Antibody Fv designs against a Bacillaceae lipoyl-binding domain-containing protein

Target sequence: MLAEQVISPCHGEVKEVFVHNGDYIYEWETLFVIKGEETEAEVSIGISGNVKKLYIKKGDRVAPKMVLATLEDDMVISGSD

Starting Fv: VH: QVQLVQSGAEVKKPGSSVKVSCKASGGRFRLFTISWVRQAPGQGLEWMGWISSIRGLTNYAQKFQGRVIITADESSNTAYMELNSLKSEDTAVYYCAKVAGLIYDPSTGDANLEIAIWGQGTMVTVSS VL: DIVLTQTPLSLPVSLGDQASISCRSSQSLLNLFGDNYLHWYLQKPGQSPKLLIYKASNRASGVPDRFSGSGSGTDFTLKISRVEAEDLGVYFCSQGLHGGTITFGAGTKLELK

Modelled complex:
């Protein structure tokens, strides 16, 4: 199984974390909310699978393209049928 | 998988209203941003609006402002779109869709978003 | 008010052909963080649209690698390297950057000659 990376789309502070290590997630499900100075971003990824490693917690600072989590891709995906 | 299942086809008279439902399964509905898009027969896609329950926000396309009401009910995992004062040109297939990755900037009005998952569509026919 | 212009509106092909579809935006779709919020959808006959390409060049899960997206700013292209029967339908580009709104191109019908 390939590990897929969930990256931050923006600068900011982690406002919400909706997942834990080992959780199953659905494609495009909101995983995190990042609060910037003037923006608020919902972070998701277009695959389903289990959270392999979570690198952030509420209150952490993040930057664009920073890796926030890794996932183990699973066999159930089919382009969000 | 996230799935969106919409209510059945409707036939309406001009001047009436329609309310289309969109029931979600999979994922955490309270975190969804749901958009509504319509497609008249043989025509392209036309965005109507979206609702974000977690942000407490709705945003409507200007063309539909004042005629469309988009709501969500977390207890039933269902979003609704109501279109009032129907005209024959409102005959279309109406889709609900899950938006991914909303980034909202109130100072510029920009919102970075993509429609990732579509419901099956609901045909609404308005005939006099 | 963003305008997306797709060309061509109809694209007759033979199976196995390469196909190329253009989408031009009246305003830049590049956000502050270097992402282009231009997306591609395929609507097969009798079906709802499905996401093919998001943020200009990223294939959605399950989309074959014969589909590729390119471009930045205002000019974008979707290519299909070898058209298969399952690829027939209407292709829409969409913007999701400006004004908290979503705009669609008029669509390109990919059909057999």
């Amino acid at each position: 199984m390939l590990a897929e990376q969930v990256i931050s789309p923006c600068h900011g502070e982690v406002k919400e974390v909706f997942v834990h290590n080992g959780d199953y997630i659905y494609e495009w499900e909101t995983l995190f909310v990042i609060k910037g100075e003037e923006t608020e971003a919902e972070v998701s990824i277009g695959i389903s699978g289990n959270v392999k490693k979570l690198y952030i917690k509420k209150g952490d600072r993040v930057a664009p393209k920073m890796v926030l989590a890794t996932l183990e891709d699973d066999m159930v995906i089919s382009g969000s049928d | 998988q996230v799935q969106l299942v919409q209510s059945g086809a409707e036939v309406k008279k001009p001047g009436s209203s329609v309310k289309v439902s969109c029931k979600a399964s999979g994922g955490r509905f309270r975190l969804f941003t749901i958009s509504w898009v319509r497609q008249a027969p043989g025509q392209g896609l036309e965005w109507m609006g979206w609702i974000s329950s977690i942000r407490g926000l709705t945003n409507y396309a200007q063309k539909f402002q004042g005629r469309v009401i988009i709501t969500a009910d977390e207890s039933s995992n269902t979003a609704y779109m109501e279109l009032n004062s129907l005209k024959s040109e409102d005959t279309a297939v109406y889709y609900c869709a899950k938006v991914a990755g909303l980034i909202y900037d109130p100072s510029t009005g920009d919102a970075n978003l993509e429609i990732a998952i579509w419901g099956q569509g609901t045909m609404v026919t308005v005939s006099s | 008010d963003i305008v997306l212009t797709q060309t061509p509106l109809s694209l007759p092909v033979s199976l196995g052909d390469q196909a190329s579809i253009s989408c031009r935006s009246s305003q830049s779709l590049l956000n502050l963080f270097g992402d282009n919020y231009l997306h591609w959808y395929l609507q097969k006959p009798g079906q709802s649209p499905k996401l093919l390409i998001y943020k200009a060049s990223n294939r959605a899960s399950g989309v074959p690698d014969r589909f590729s997206g390119s471009g930045s700013g205002t000019d974008f292209t979707l290519k299909i390297s070898r058209v298969e029967a399952e690829d027939l339908g209407v292709y829409f580009c969409s913007q999701g950057l400006h004004g908290g709104t979503i705009t669609f191109g008029a669509g390109t019908k990919l059909e057999l000659k």

The site on this lipoyl-binding domain-containing protein is acidic, with a few exposed aromatics. It includes target P9 and C10, F18, the stretch from Y26 to T30, and a run from E38 to I47 that contains a strand at E40, A41 and E42. Residues are numbered sequentially along each chain, and binder residues are always marked heavy or light. All structures and outcomes here are predictions, with no measured affinities behind them.

The first round makes two swaps, heavy R28->L and heavy R55->N. Heavy R28 lies against target F18, hydrogen bonds to its backbone and forms a salt bridge with E29, while heavy R55 pairs with target E40 and E42. The variant scores far below the starting design. Neither new residue can be placed with confidence. Removing two positive charges that face glutamates is a likely cause, though their shares cannot be separated.

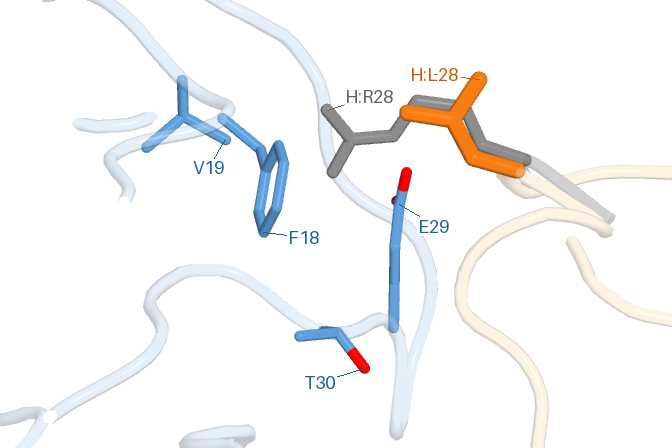
Heavy R28->L, laid onto the earlier pose, with the old side chain gray, the new one orange and target F18, V19, E29 and T30 blue. Throughout, dashed lines are the polar contacts of just the one model drawn; the description keeps to bonds found in a majority of the models.

The next round tries heavy R28->N alone, replacing the same contacts with target F18 and E29. It scores below the start, again without a reliable pose. Asparagine can hydrogen bond, but it probably lacks the reach and charge that let arginine serve both target residues.

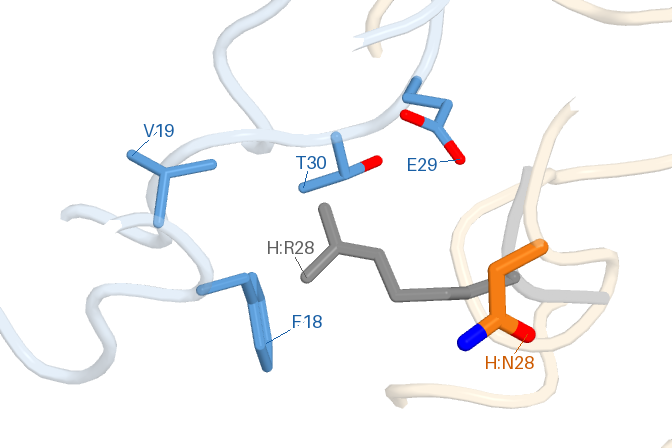
Heavy R28->N near target F18, V19, E29 and T30.

Heavy A100->G removes a CDR-H3 methyl group that rests on target W28. This scores above the start and becomes the best design so far. The glycine backbone hydrogen bonds to target S44, although heavy R28 loses its bond to F18. Extra room or backbone freedom may help the loop settle.

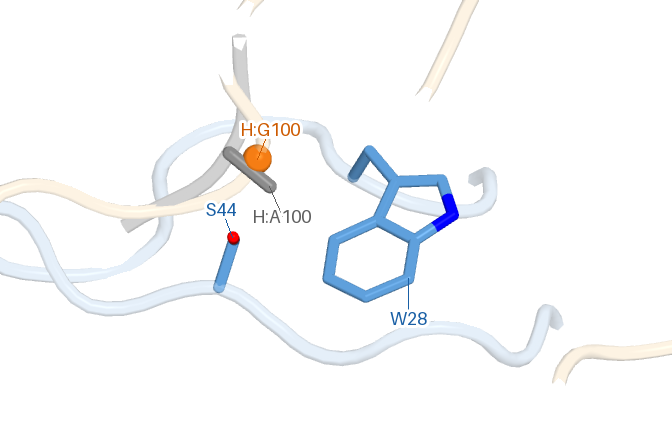
Heavy A100->G with target W28 and S44.

Heavy E114->Q neutralizes another side chain lying against target W28. The variant scores level with the best design so far and is not kept. Glutamine makes the same contact, so the charge seems to matter little here.

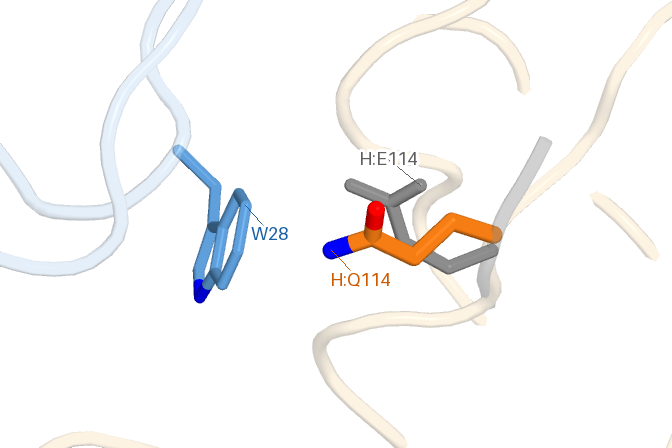
Heavy E114->Q beside target W28.

Four swaps then come together: heavy L102->Y, heavy P106->I, light D35->N and light S61->A. Heavy L102 lies on target E42 and pairs with its backbone, and heavy P106 grazes E38. Light D35 forms a salt bridge with target K65, while light S61 touches E27 and bonds to the G46 backbone. The combination scores far below the best design so far. Heavy Y102 keeps the E42 contacts and heavy I106 gains a backbone bond to E38, but light N35 loses the salt bridge and light A61 only brushes the target. The light-chain losses may outweigh the gain, though no swap is isolated.

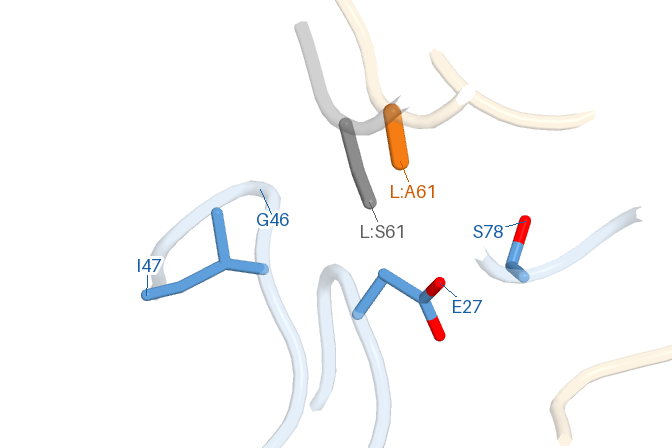
Light S61->A with target E27, G46, I47 and S78.

Heavy Y104->F takes the hydroxyl off a residue whose backbone pairs with target E40. It scores about the same as the best design so far and is set aside. The backbone bond survives, and the hydroxyl appears dispensable.

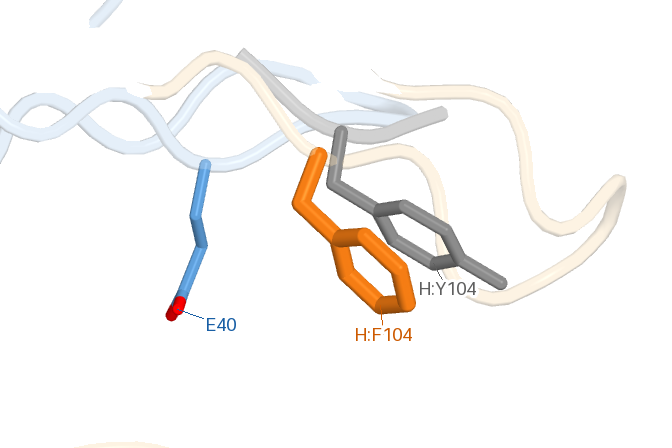
Heavy Y104->F beside target E40.

Heavy I103->F and heavy D105->S change the residues on either side. Heavy I103 contacts target P9 and T39, and heavy D105 sits against E38 despite their like charges. The pair scores far below the best design so far. Heavy F103 contacts target C10, T39 and A41, while heavy S105 only skims E38 and T39. The ring may be too bulky, or the aspartate may help shape the loop; relieving the apparent repulsion does not save the variant.

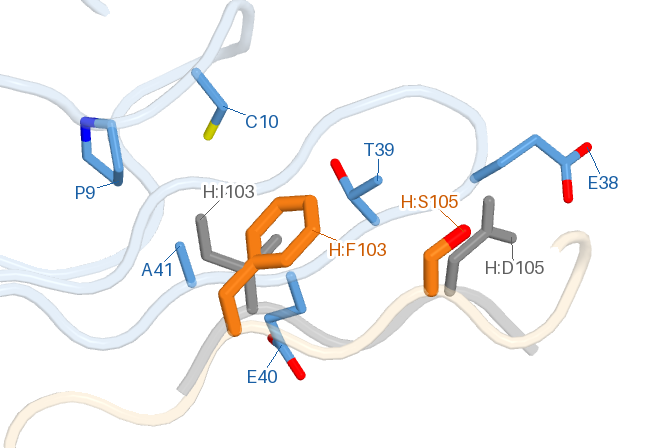
Heavy I103->F and D105->S with target P9, C10 and E38 through A41.

The following round combines heavy I54->L and light S61->D with the earlier heavy Y104->F and E114->Q. Heavy I54 just reaches target E42, light S61 contacts E27 and G46, heavy Y104 pairs with E40, and heavy E114 lies on W28. This set scores above the best design so far, and all four swaps carry forward. Heavy L54 now sits against target E42 and light D61 against I47, while the other two keep their contacts. Heavy V2 engages target Y26 and E27, and heavy R28 regains its F18 bond, but the heavy G100 bond to S44 goes. Since the two repeated swaps are neutral alone, heavy L54 and light D61 are the likelier contributors, though neither is tested separately.

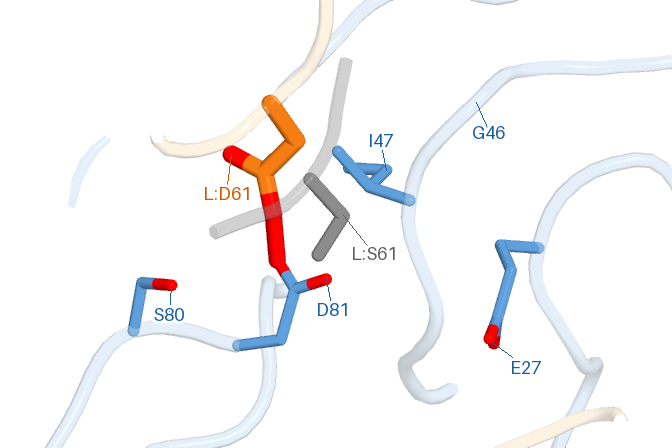
Light S61->D with target E27, G46, I47, S80 and D81.

Heavy S53->L and heavy L57->I alter two CDR-H2 residues with no steady hold on the target. The result scores above the best design so far and replaces it. Neither new side chain makes a lasting contact, so the interface does not explain the gain. They might support the loop that presents heavy L54 and R55.

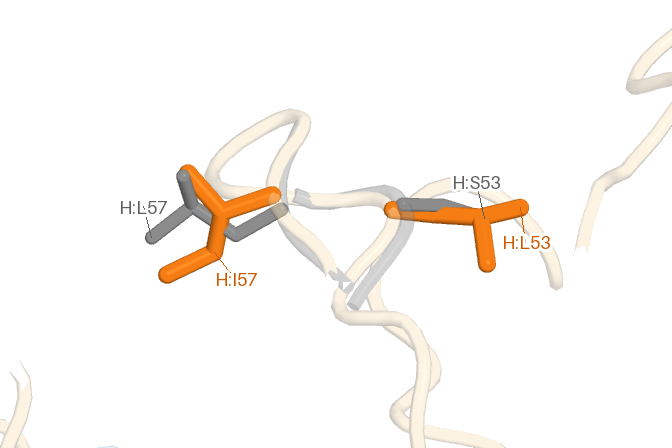
Heavy S53->L and L57->I, with no target residue close enough to draw.

Heavy I115->L changes a CDR-H3 residue that also has no stable target contact. It scores below the best design so far. The leucine stays off the target, but light L51 loses contact with target W28. The different branching may disturb the neighbors that surround the tryptophan.

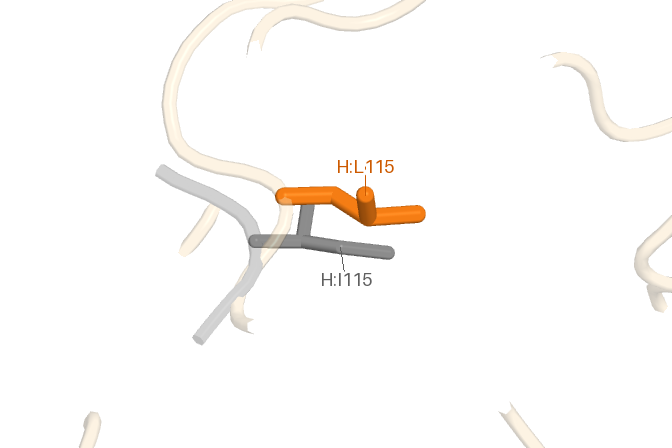
Heavy I115->L, with no target residue in drawing range.

Next come heavy I103->Y and heavy D105->A. The isoleucine now rests on target T39 and A41, and the aspartate remains near E38. Together the swaps score far below the best design so far. Tyrosine keeps both contacts and alanine only grazes target E38 and T39, so the contacts offer little explanation. As before, either the aromatic bulk or the missing aspartate could be responsible.

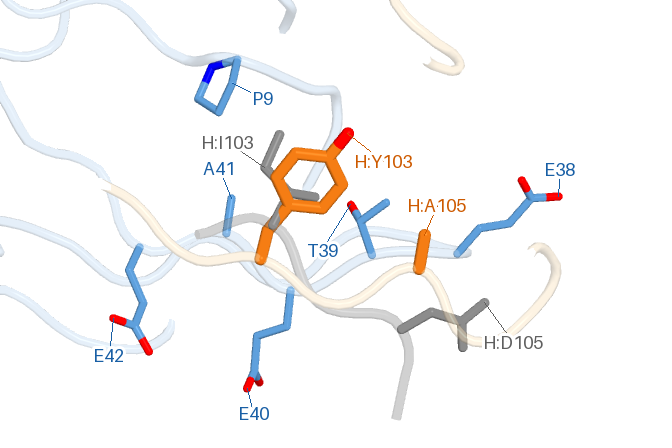
Heavy I103->Y and D105->A with target P9 and E38 through E42.

Heavy G100->I is paired with heavy L102->I. The glycine lightly touches target W28 and S44, and the leucine lies along E42, bonded backbone to backbone. This variant scores far below the best design so far. Heavy I100 presses on target W28 and heavy I102 keeps the E42 contacts. Crowding at heavy 100 is plausible, but two beta-branched residues could also constrain the loop.

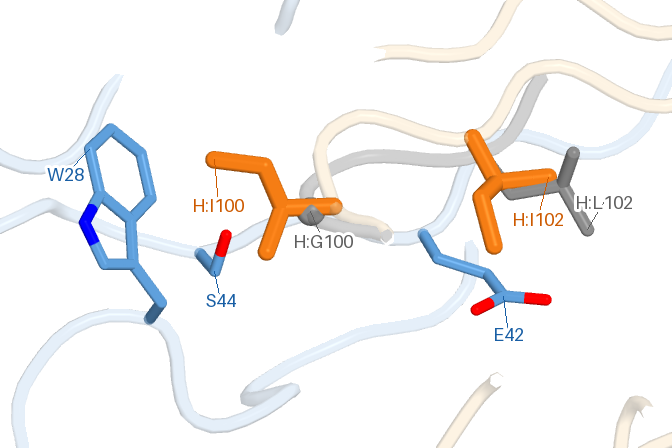
Heavy G100->I and L102->I with target W28, E42 and S44.

Heavy T33->S and heavy T58->I change a residue that brushes target E42 and one with no regular contact. The variant scores on a par with the best design so far and is not adopted. The serine still brushes E42 and the isoleucine stays clear. Light F33 gains target H11 while heavy I103 loses A41, shifts that seem to matter little overall.

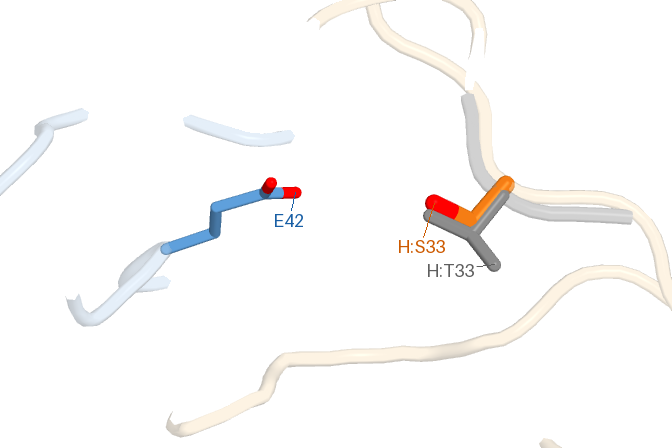
Heavy T33->S beside target E42.

Another round combines heavy L31->N, I103->F, F104->R and D105->L. Heavy L31 lies across target F18 and T30; the other three respectively touch target T39 and A41, pair with the E40 backbone, and sit near E38. The set scores far below the best design so far. Heavy N31 loses target T30, F103 adds C10, R104 adds a salt bridge to E40, and L105 only skims the surface. The new bridge does not offset the other changes, which again include an aromatic at heavy 103 and removal of heavy D105.

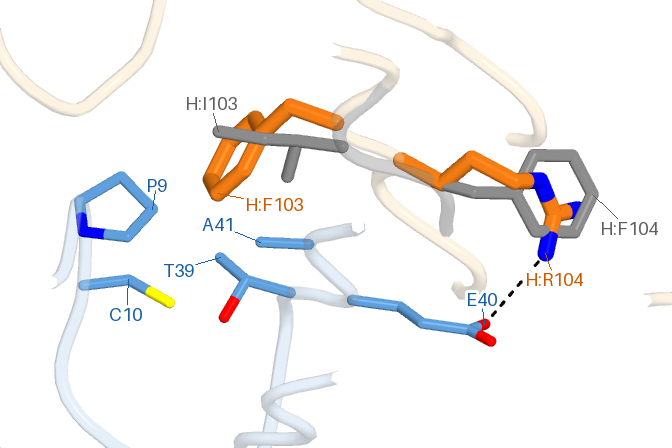
Heavy I103->F and F104->R with target P9, C10, T39, E40 and A41.

Heavy F32->Y adds a hydroxyl to a CDR-H1 residue without steady target contact. It scores roughly even with the best design so far, which stays in place. The tyrosine finds no lasting partner on the target either, probably explaining the indifference.

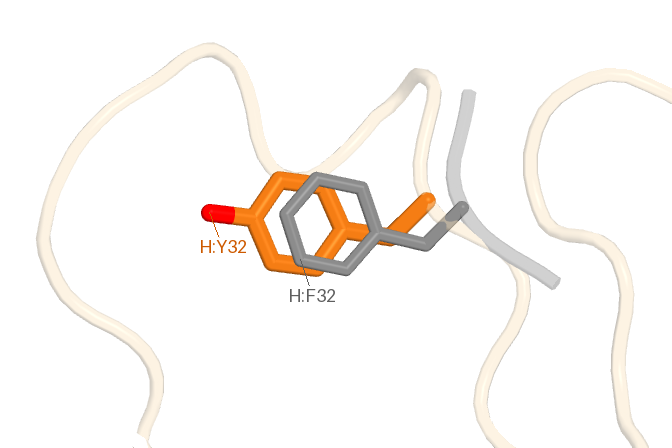
Heavy F32->Y, with no target residue near enough to show.

Heavy G100->W replaces the glycine that grazes target W28 and S44. It scores far below the best design so far. The new ring meets target W28, but heavy Q114 and light L51 lose that residue, and heavy L31 loses T30. With this swap isolated, the likely lesson is that bulk here displaces the surrounding contacts.

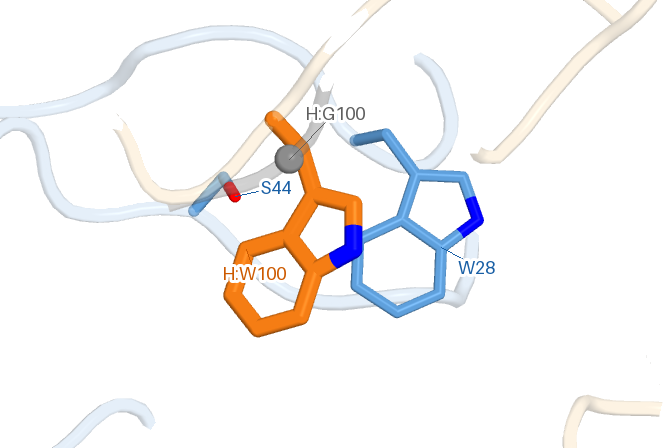
Heavy G100->W with target W28 and S44.

Heavy T58->I is tried by itself, at a position with no consistent target contact. It scores about the same as the best design so far and is not kept. Isoleucine also stays off the target, suggesting a tolerant position.

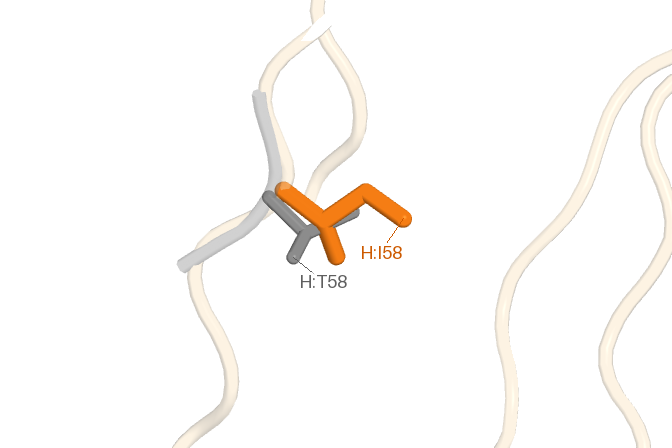
Heavy T58->I, with no target residue close enough to draw.

The best design overall carries heavy S53->L, I54->L, L57->I, A100->G, Y104->F and E114->Q, plus light S61->D. It scores far above the start, and its interface is predicted with confidence.

Final Fv: VH: QVQLVQSGAEVKKPGSSVKVSCKASGGRFRLFTISWVRQAPGQGLEWMGWISLLRGITNYAQKFQGRVIITADESSNTAYMELNSLKSEDTAVYYCAKVGGLIFDPSTGDANLQIAIWGQGTMVTVSS VL: DIVLTQTPLSLPVSLGDQASISCRSSQSLLNLFGDNYLHWYLQKPGQSPKLLIYKASNRADGVPDRFSGSGSGTDFTLKISRVEAEDLGVYFCSQGLHGGTITFGAGTKLELK

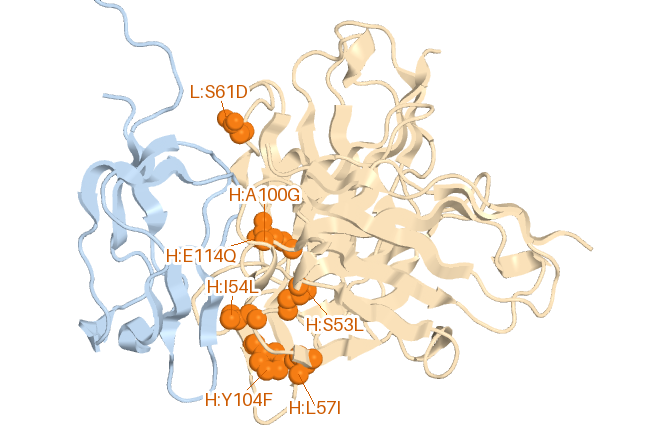
The final complex, with the target pale blue, the binder pale orange and side chains that differ from the start as orange spheres.

The predictions favor long, positive side chains facing this target's glutamates: heavy R28 at target E29 and F18, and heavy R55 at E40 and E42, with the evidence clearer for heavy R28. Target W28 is held by heavy Q114, A116 and I117 and light L51 and Y54, with heavy K98 bonding to its backbone. Beside it, heavy 100 does best as glycine. Heavy L102 and F104 pair with the target strand through their backbones, and tyrosine serves as well at heavy 104. Aliphatic contacts from heavy L31, L54 and I103 complete the core of the modelled interface, with light D61 against target I47.

The predictions argue against replacing heavy R28 with a shorter neutral residue, putting bulk at heavy 100, or changing heavy I115 to leucine. They also disfavor an aromatic at heavy 103 combined with loss of heavy D105, two changes never tested apart.